# Side-chain swaps in a minibinder against an Enterobacterales serine hydrolase family protein

The target was a serine hydrolase family protein from Enterobacterales: MAAKRLVIVHGFMAAPEHHWFPWLQQQAEQSGLNVTVPKLPDSQAPQPEAWLDALTESIGEPDENCWLVGHSLGCITLLNYLTQRFPEAVAGGLLLVSGFSEPIPGLEMLDSFTREPVNAGSVIARISQRVVIGSLNDEIVPPEYSLRLSQQLSAPFYALPDQGHFLARDGVTELPLITSLFSPFWQK

The starting binder was: PTEEEVLKNLSDFEELAKTIGVSQETKVKDGIINAFITIPKDVEVEIEDDKKVFKGEGGEKVYLKVLANTVIKQDPDKTVDVTTDLN

Here is the predicted structure of the unmutated complex.
């Protein structure tokens, strides 16, 4: 059986040990996956090219055994990785938690990550399992941004009440919806 | 939330939603309540004030209150699946 792998990409001001990332890593490893949670450089003052380089160096080219999960700014970083660095590659699945592909008012320091439009057609053609998850009370990335991203990617949008921005300080240290949606593909 | 509270919330929504052509089919099994919501092409689904909003062509707004333990799936094909797990 070819080894499946999971990549978890953190967001702005975050690190691999934060929020629900360790919990998800544990769940995936229990299902037999190799897990990588790249530490992206200078997450307090992130630069899109540096993040793309670090992600590319850490995980290389994806394939059908590669499952990709992003949080917040990590979502657009994954999309840029897929479209700008590996535009011909496939992946097993893409799941975007509180993702956005457009500038967020109040987060103008992050606008450089969304300057280039995402080639949504490329993502759609190459990744059949695409999911966007949002929180109805997210005040950092309002859920309508994630809804628009899901529409852009022709992906189902899953909305949950009262998850804030899916942070540990919001009480979110596990996110079972992810394993509900992905683990059936990991059992094969 | 209780099963009674969830079913009343869905029933209240359904009564208003049919005025803009939105239909709902609800199943209850093993502590899981699922409402399958079919949305006409001319109705938009948005989010306002932590609620799901169904907007009719004439500007009518019908709100669905989202209770605890609920996941709302919105598909590209204009279907919405509301699942509440009471277990």
């Amino acid at each position: 059986m070819a080894a499946k792998r999971l990549v978890i990409v953190h967001g702005f001001m975050a690190a691999p040990e934060h929020h629900w990332f360790p919990w998800l890593q544990q769940q995936a490893e229990q299902s037999g996956l190799n897990v990588t949670v790249p530490k992206l450089p200078d997450s307090q003052a992130p630069q899109p090219e540096a993040w793309l380089d670090a992600l590319t160096e850490s995980i290389g080219e994806p394939d059908e055994n590669c499952w990709l999960v992003g949080h917040s700014l990590g979502c657009i970083t994954l999309l840029n990785y897929l479209t700008q660095r590996f535009p011909e590659a496939v992946a097993g699945g893409l799941l975007l938690v509180s993702g956005f592909s457009e500038p967020i008012p109040g987060l103008e320091m992050l606008d450089s990550f969304t300057r280039e439009p995402v080639n949504a057609g490329s993502v759609i053609a190459r990744i059949s399992q695409r999911v966007v998850i949002g929180s109805l009370n997210d005040e950092i990335v309002p859920p309508e941004y994630s809804l628009r991203l899901s529409q852009q990617l022709s992906a189902p949008f899953y909305a949950l009440p009262d998850q804030g921005h899916f942070l540990a300080r919001d009480g979110v240290t596990e996110l079972p919806l992810i394993t509900s949606l992905f683990s059936p593909f990991w059992q094969k | 939330p209780t099963e009674e509270e969830v079913l009343k919330n869905l029933s209240d929504f359904e009564e208003l939603a049919k005025t803009i052509g939105v239909s709902q089919e609800t199943k209850v099994k093993d502590g899981i309540i699922n409402a399958f919501i079919t949305i006409p092409k001319d109705v938009e689904v948005e989010i306002e004030d932590d609620k799901k909003v169904f907007k009719g062509e004439g500007g009518e707004k019908v709100y669905l209150k989202v209770l605890a333990n609920t996941v709302i799936k919105q598909d590209p094909d204009k279907t919405v699946d509301v699942t509440t797990d009471l277990n």

Every structure and binding effect described here was computed, not measured.

## Binder strand 6 and its surroundings

The first design swapped binder Pro76 to Arg, and predicted binding dropped sharply against the starting sequence, which served as the reference. Pro76 had rested in a loop against target Ser154 and Ala155, whereas the variant could not be placed reliably on the target. A long, flexible arginine was probably a poor substitute for the compact ring.

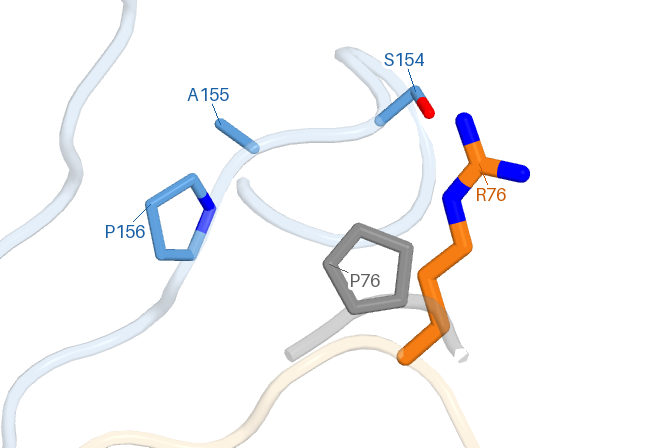
Pro76 to Arg laid onto the reference pose, with the old side chain gray, the new one orange, and target Ser154, Ala155 and Pro156 blue. In every panel, a dashed line is a polar contact in that particular model; the text follows the consensus of the predictions, so the two can differ.

The second design combined Ile47 to Ser, Asp50 to Asn, Ile72 to Leu and Asp75 to Pro, and was predicted to be a far worse binder than the reference. Ile47 had covered target Leu136, Pro143 and Phe157, but no dependable binding mode remained. Serine on that hydrophobic patch or proline in strand 6 could have been responsible, though the swaps were not separated.

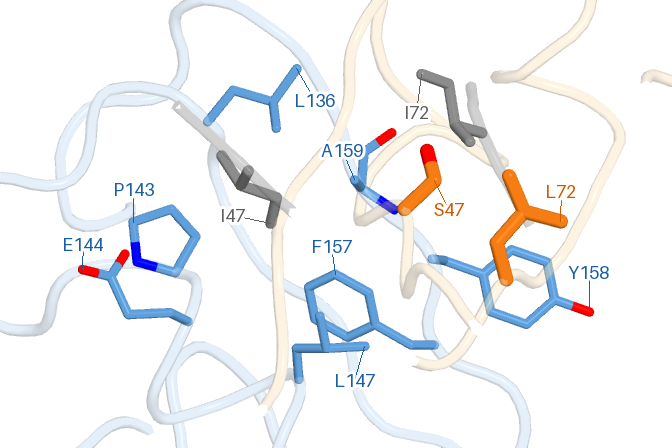
Ile47 to Ser and Ile72 to Leu on the reference pose, near target Leu136, Pro143, Phe157 and Ala159.

Ile33 to Leu, Phe36 to Lys, Thr70 to Ile and Pro76 to Gly were together computed to be strongly affinity-reducing, leaving the complex uncertain. Binder Ile33 and Phe36 had made no lasting target contact, and Thr70 had only grazed target Ala159, Leu160 and Pro161. Glycine may have loosened the loop, or the strand 2 swaps may have disturbed the fold.

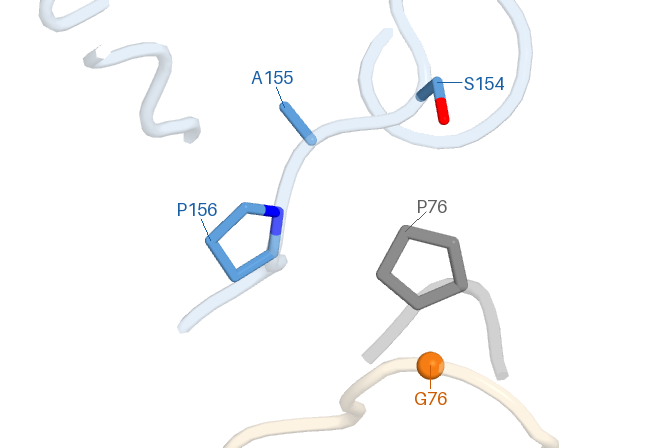
Pro76 to Gly on the reference pose, beside target Ser154, Ala155 and Pro156.

With Leu67 to Pro, binding was expected to decrease greatly relative to the reference. Leu67 had merely brushed target Pro161, so lost contact hardly explained why no convincing complex emerged. Proline may have distorted the loop leading into strand 6.

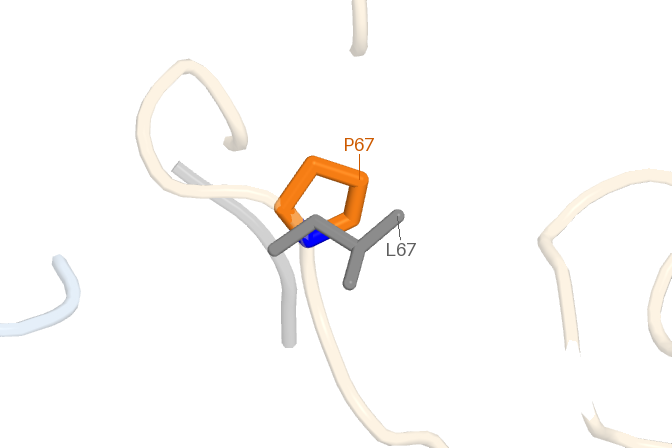
Leu67 to Pro, with no target residue near enough to draw.

The predicted verdict on Ile72 to Ala was much worsened binding. Ile72 had formed a backbone hydrogen bond with target Ala159, and the variant had no trustworthy placement. Alanine can make the same bond, so the contacts did not explain the loss.

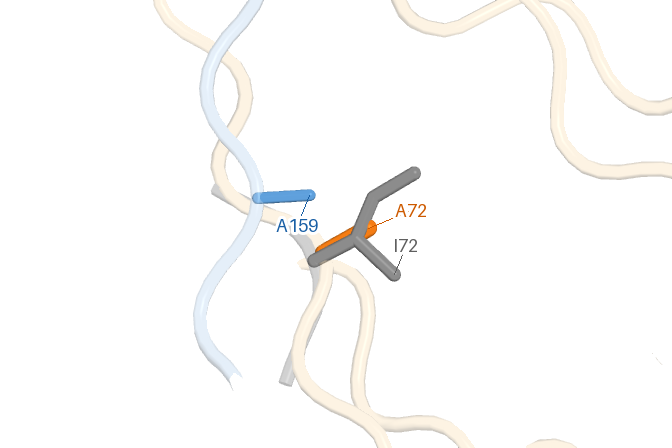
Ile72 to Ala on the reference pose, opposite target Ala159.

The modelled affinity with Val71 to Ser trailed the reference by a wide margin. Val71 had sat against target Tyr158 and Leu160, and serine gave no settled complex. A small hydroxyl side chain probably covered those largely nonpolar residues poorly.

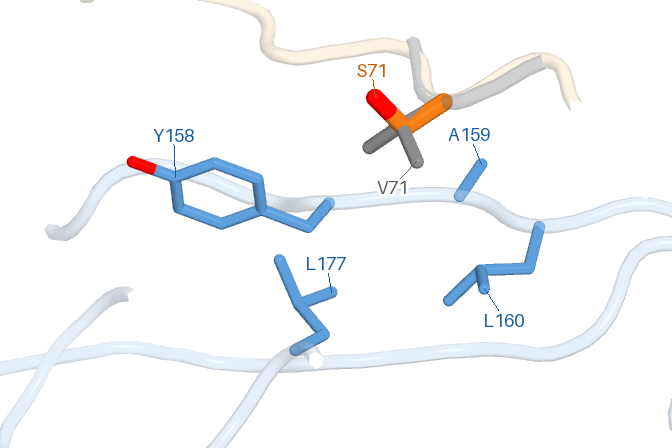
Val71 to Ser on the reference pose, with target Tyr158, Ala159, Leu160 and Leu177.

Given Leu67 to Asn, Val71 to Leu, Ile72 to Val and Asp75 to Asn, predicted binding dropped. Leu71 kept target Tyr158 and Leu160 and also reached Leu177, Val72 retained the backbone bond to target Ala159, and both asparagines stayed at the fringe. These contacts offered no clear cause, but touching more of the target did not guarantee a better design.

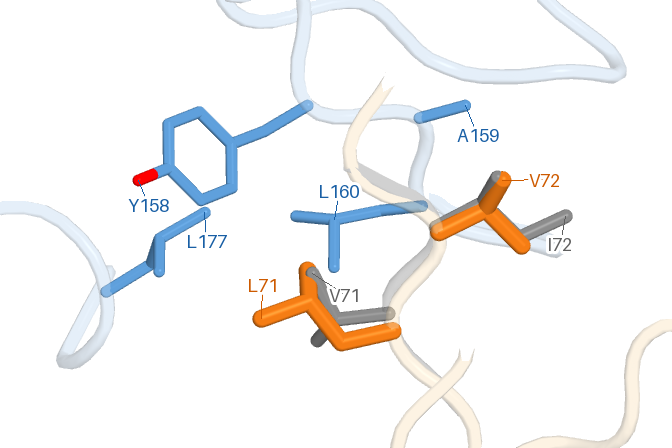
Val71 to Leu and Ile72 to Val, with target Tyr158, Ala159, Leu160 and Leu177.

## The loop facing target Leu136 and Asn137

The Asp50 to His design was predicted to be a better binder than the reference. His50 lay against target Leu136 and Asn137, just as Asp50 had. With the partners unchanged, a plausible reading was that a mostly neutral ring suited the leucine better than a charged carboxylate did. This design became the reference, carrying His50 forward.

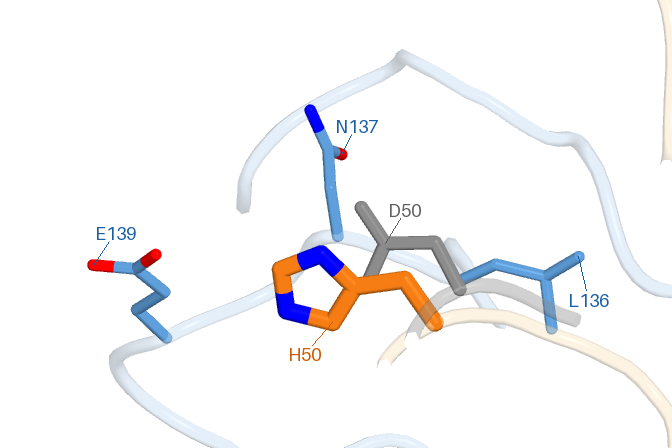
Asp50 to His, beside target Leu136, Asn137 and Glu139.

## The surface around target Phe157

Ile72 to Val, Gln74 to Ile, Pro76 to Gly and Leu86 to Val were jointly predicted to be strongly affinity-reducing. In the reference, binder residues 72 and 74 had bonded to the backbone of target Ala159 and Phe157, Pro76 had met target Ser154 through Pro156, and binder Leu86 had no regular partner. The variant's placement was unresolved. Losing the proline was a reasonable suspect, given the first design, but was not isolated here.

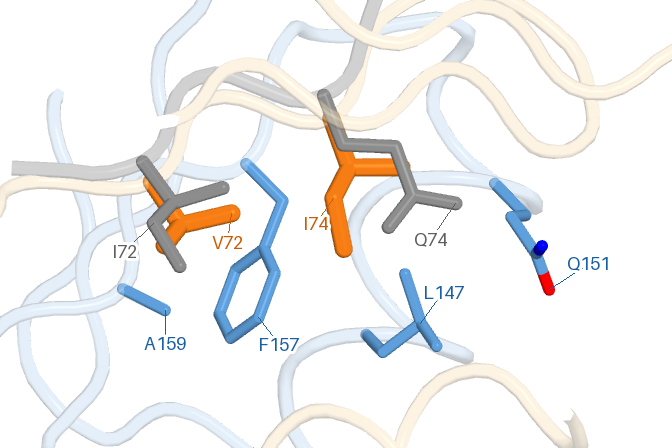
Gln74 to Ile and Ile72 to Val, with target Leu147, Gln151, Phe157 and Ala159.

With His50 to Phe, Ile72 to Leu, Lys73 to Glu and Gln74 to Arg, binding was expected to fall far below the reference. All four positions had touched the target, and no reliable arrangement survived. Lys73 had lain along target Pro156 and Tyr158, perhaps using its hydrocarbon stem, which a shorter, acidic glutamate would mimic poorly. Any of the other swaps could also have contributed.

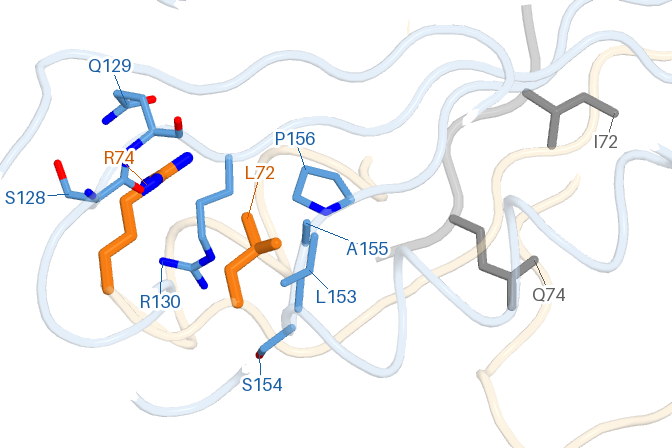
Gln74 to Arg and Ile72 to Leu on the reference pose, with target Ser128 through Arg130 and Leu153 through Pro156.

Ile72 to Ala, now alongside His50, again drew a verdict of much worse predicted binding. The backbone pairing with target Ala159 gave way to an uncertain complex. The isoleucine side chain may have supported the strand in this sequence context, a role His50 apparently could not make up for.

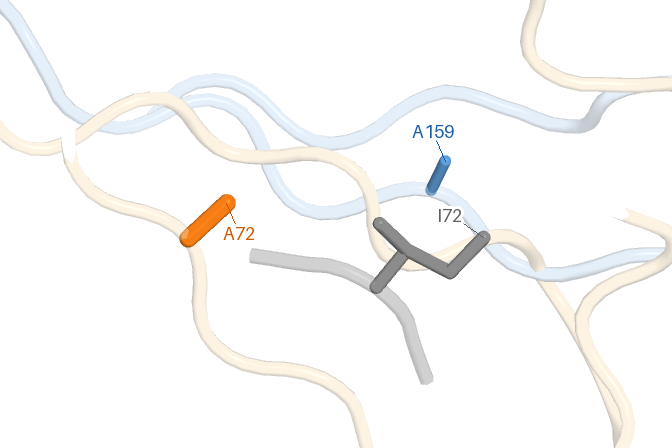
Ile72 to Ala laid onto the reference pose, next to target Ala159.

The computed affinity with Gln74 to Phe lagged far behind the reference. Gln74 had held target Phe157 through the backbone, and the variant found no convincing fit. A rigid aromatic ring may have been too bulky to sit there while the strands stayed paired.

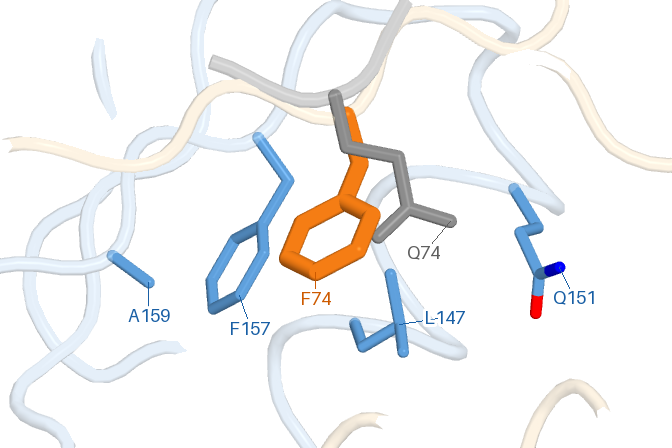
Gln74 to Phe, with target Leu147, Gln151, Phe157 and Ala159.

Given Pro76 to Leu, predicted binding dropped steeply. The proline's contact with target Ser154, Ala155 and Pro156 had no well-defined replacement. Since nonpolar leucine fared poorly, as had arginine and the glycine-containing designs, proline's shape and backbone restraint probably mattered more than hydrophobicity.

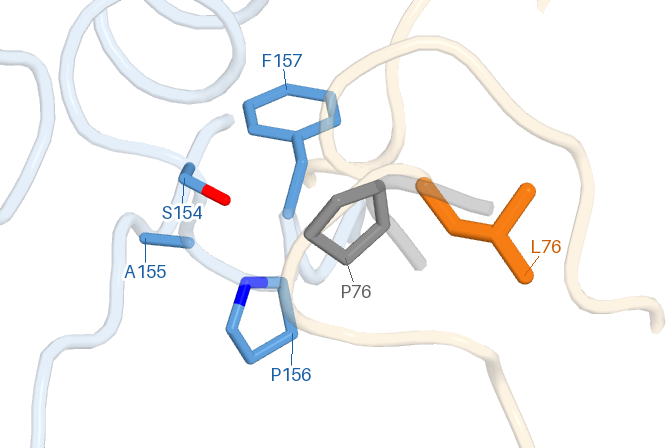
Pro76 to Leu on the reference pose, beside target Ser154 through Phe157.

The design combining Glu46 to Gly, Lys52 to Leu, Ile72 to Ala and Gln74 to Ile was predicted to be a far better binder than the reference. Ile74 kept the backbone bond to target Phe157 and added packing against target Leu147 and Phe157, while Ala72 preserved the bond to target Ala159. Gly46 only skimmed target Leu147, as the glutamate had, and binder position 52 traded a faint contact with target Phe157 for one with Leu136.

A branched aliphatic residue on that hydrophobic patch was an attractive explanation, but no swap could take sole credit. Ile74 had also appeared in a much poorer design, and Ala72 alone had twice been costly, so context evidently mattered. All four swaps were carried into the new reference.

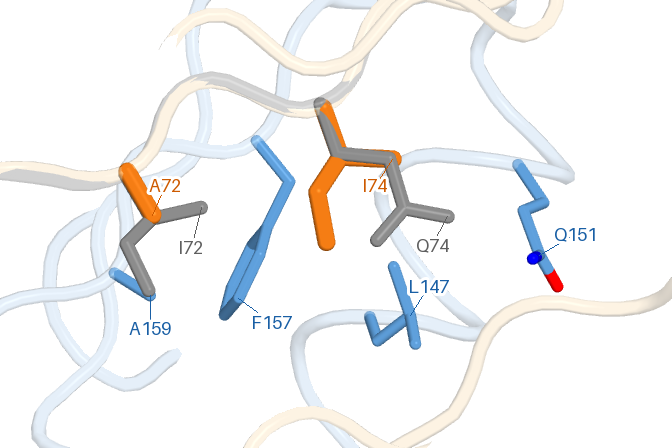
Gln74 to Ile and Ile72 to Ala, with target Leu147, Gln151, Phe157 and Ala159.

Ile47 to Val, His50 to Ser, Lys73 to Met and Ile74 to Tyr were together modelled as strongly affinity-reducing, and the binder shifted on the target. Val47 kept target Leu136 and Pro143 but lost Leu147 and Phe157, while Ser50 hydrogen-bonded to the backbone of target Leu136. Met73 took over the backbone bond and packing with target Phe157, and Tyr74 moved onto target Pro156.

Binder Val71 lost target Tyr158 and Leu160, and Ala72 lost its bond to target Ala159. New contacts from binder Val45 to target Leu147, and from binder Leu52 to target Leu136 and Ala159, did not compensate. The strand appeared to have slipped out of register, perhaps partly because tyrosine fitted poorly at position 74.

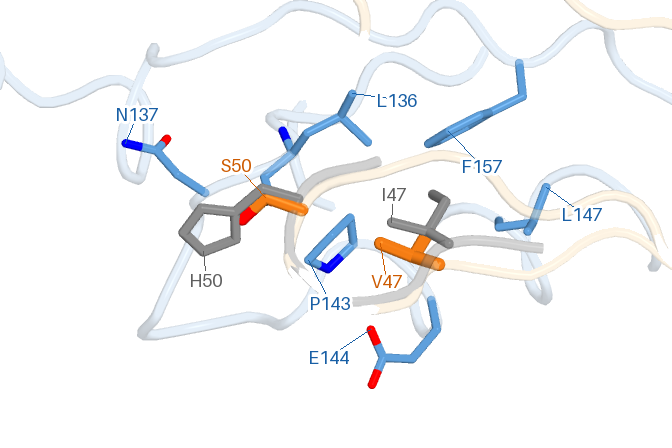
Ile47 to Val and His50 to Ser, with target Leu136, Asn137, Pro143, Leu147 and Phe157.

## The whole interface

The best design carried Glu46 to Gly, Asp50 to His, Lys52 to Leu, Ile72 to Ala and Gln74 to Ile, and was predicted to bind far better than the start: PTEEEVLKNLSDFEELAKTIGVSQETKVKDGIINAFITIPKDVEVGIEDHKLVFKGEGGEKVYLKVLANTVAKIDPDKTVDVTTDLN

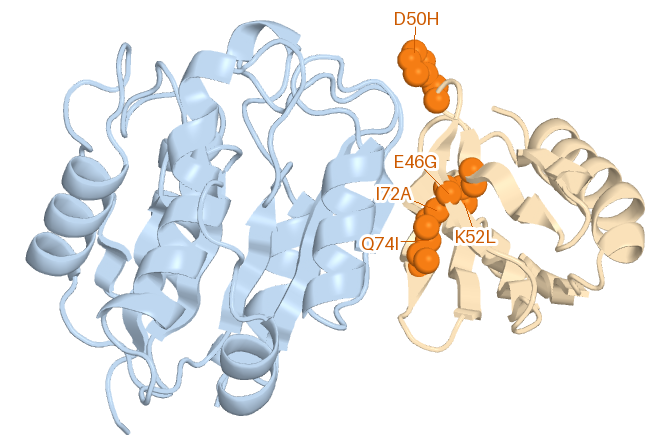
The final complex, with the target pale blue, the binder pale orange and side chains that differ from the start as orange spheres.

The predictions favored a binder strand paired through the backbone of positions 72 and 74 with target Ala159 and Phe157. Around it, they favored valine at 71 against target Tyr158 and Leu160, lysine at 73 along target Pro156 and Tyr158, and proline at 76 by target Ser154 and Ala155. Isoleucines at 47 and 74 covered the hydrophobic patch around target Leu147 and Phe157, binder Val66 met target Leu136 and Pro161, and histidine was preferred to aspartate at 50.

They argued against replacing Pro76, putting serine at 71 or proline at 67, and placing an aromatic residue at 74. Alanine at 72 was tolerated only alongside the swaps at 46, 52 and 74, so the predictions favored keeping that set together.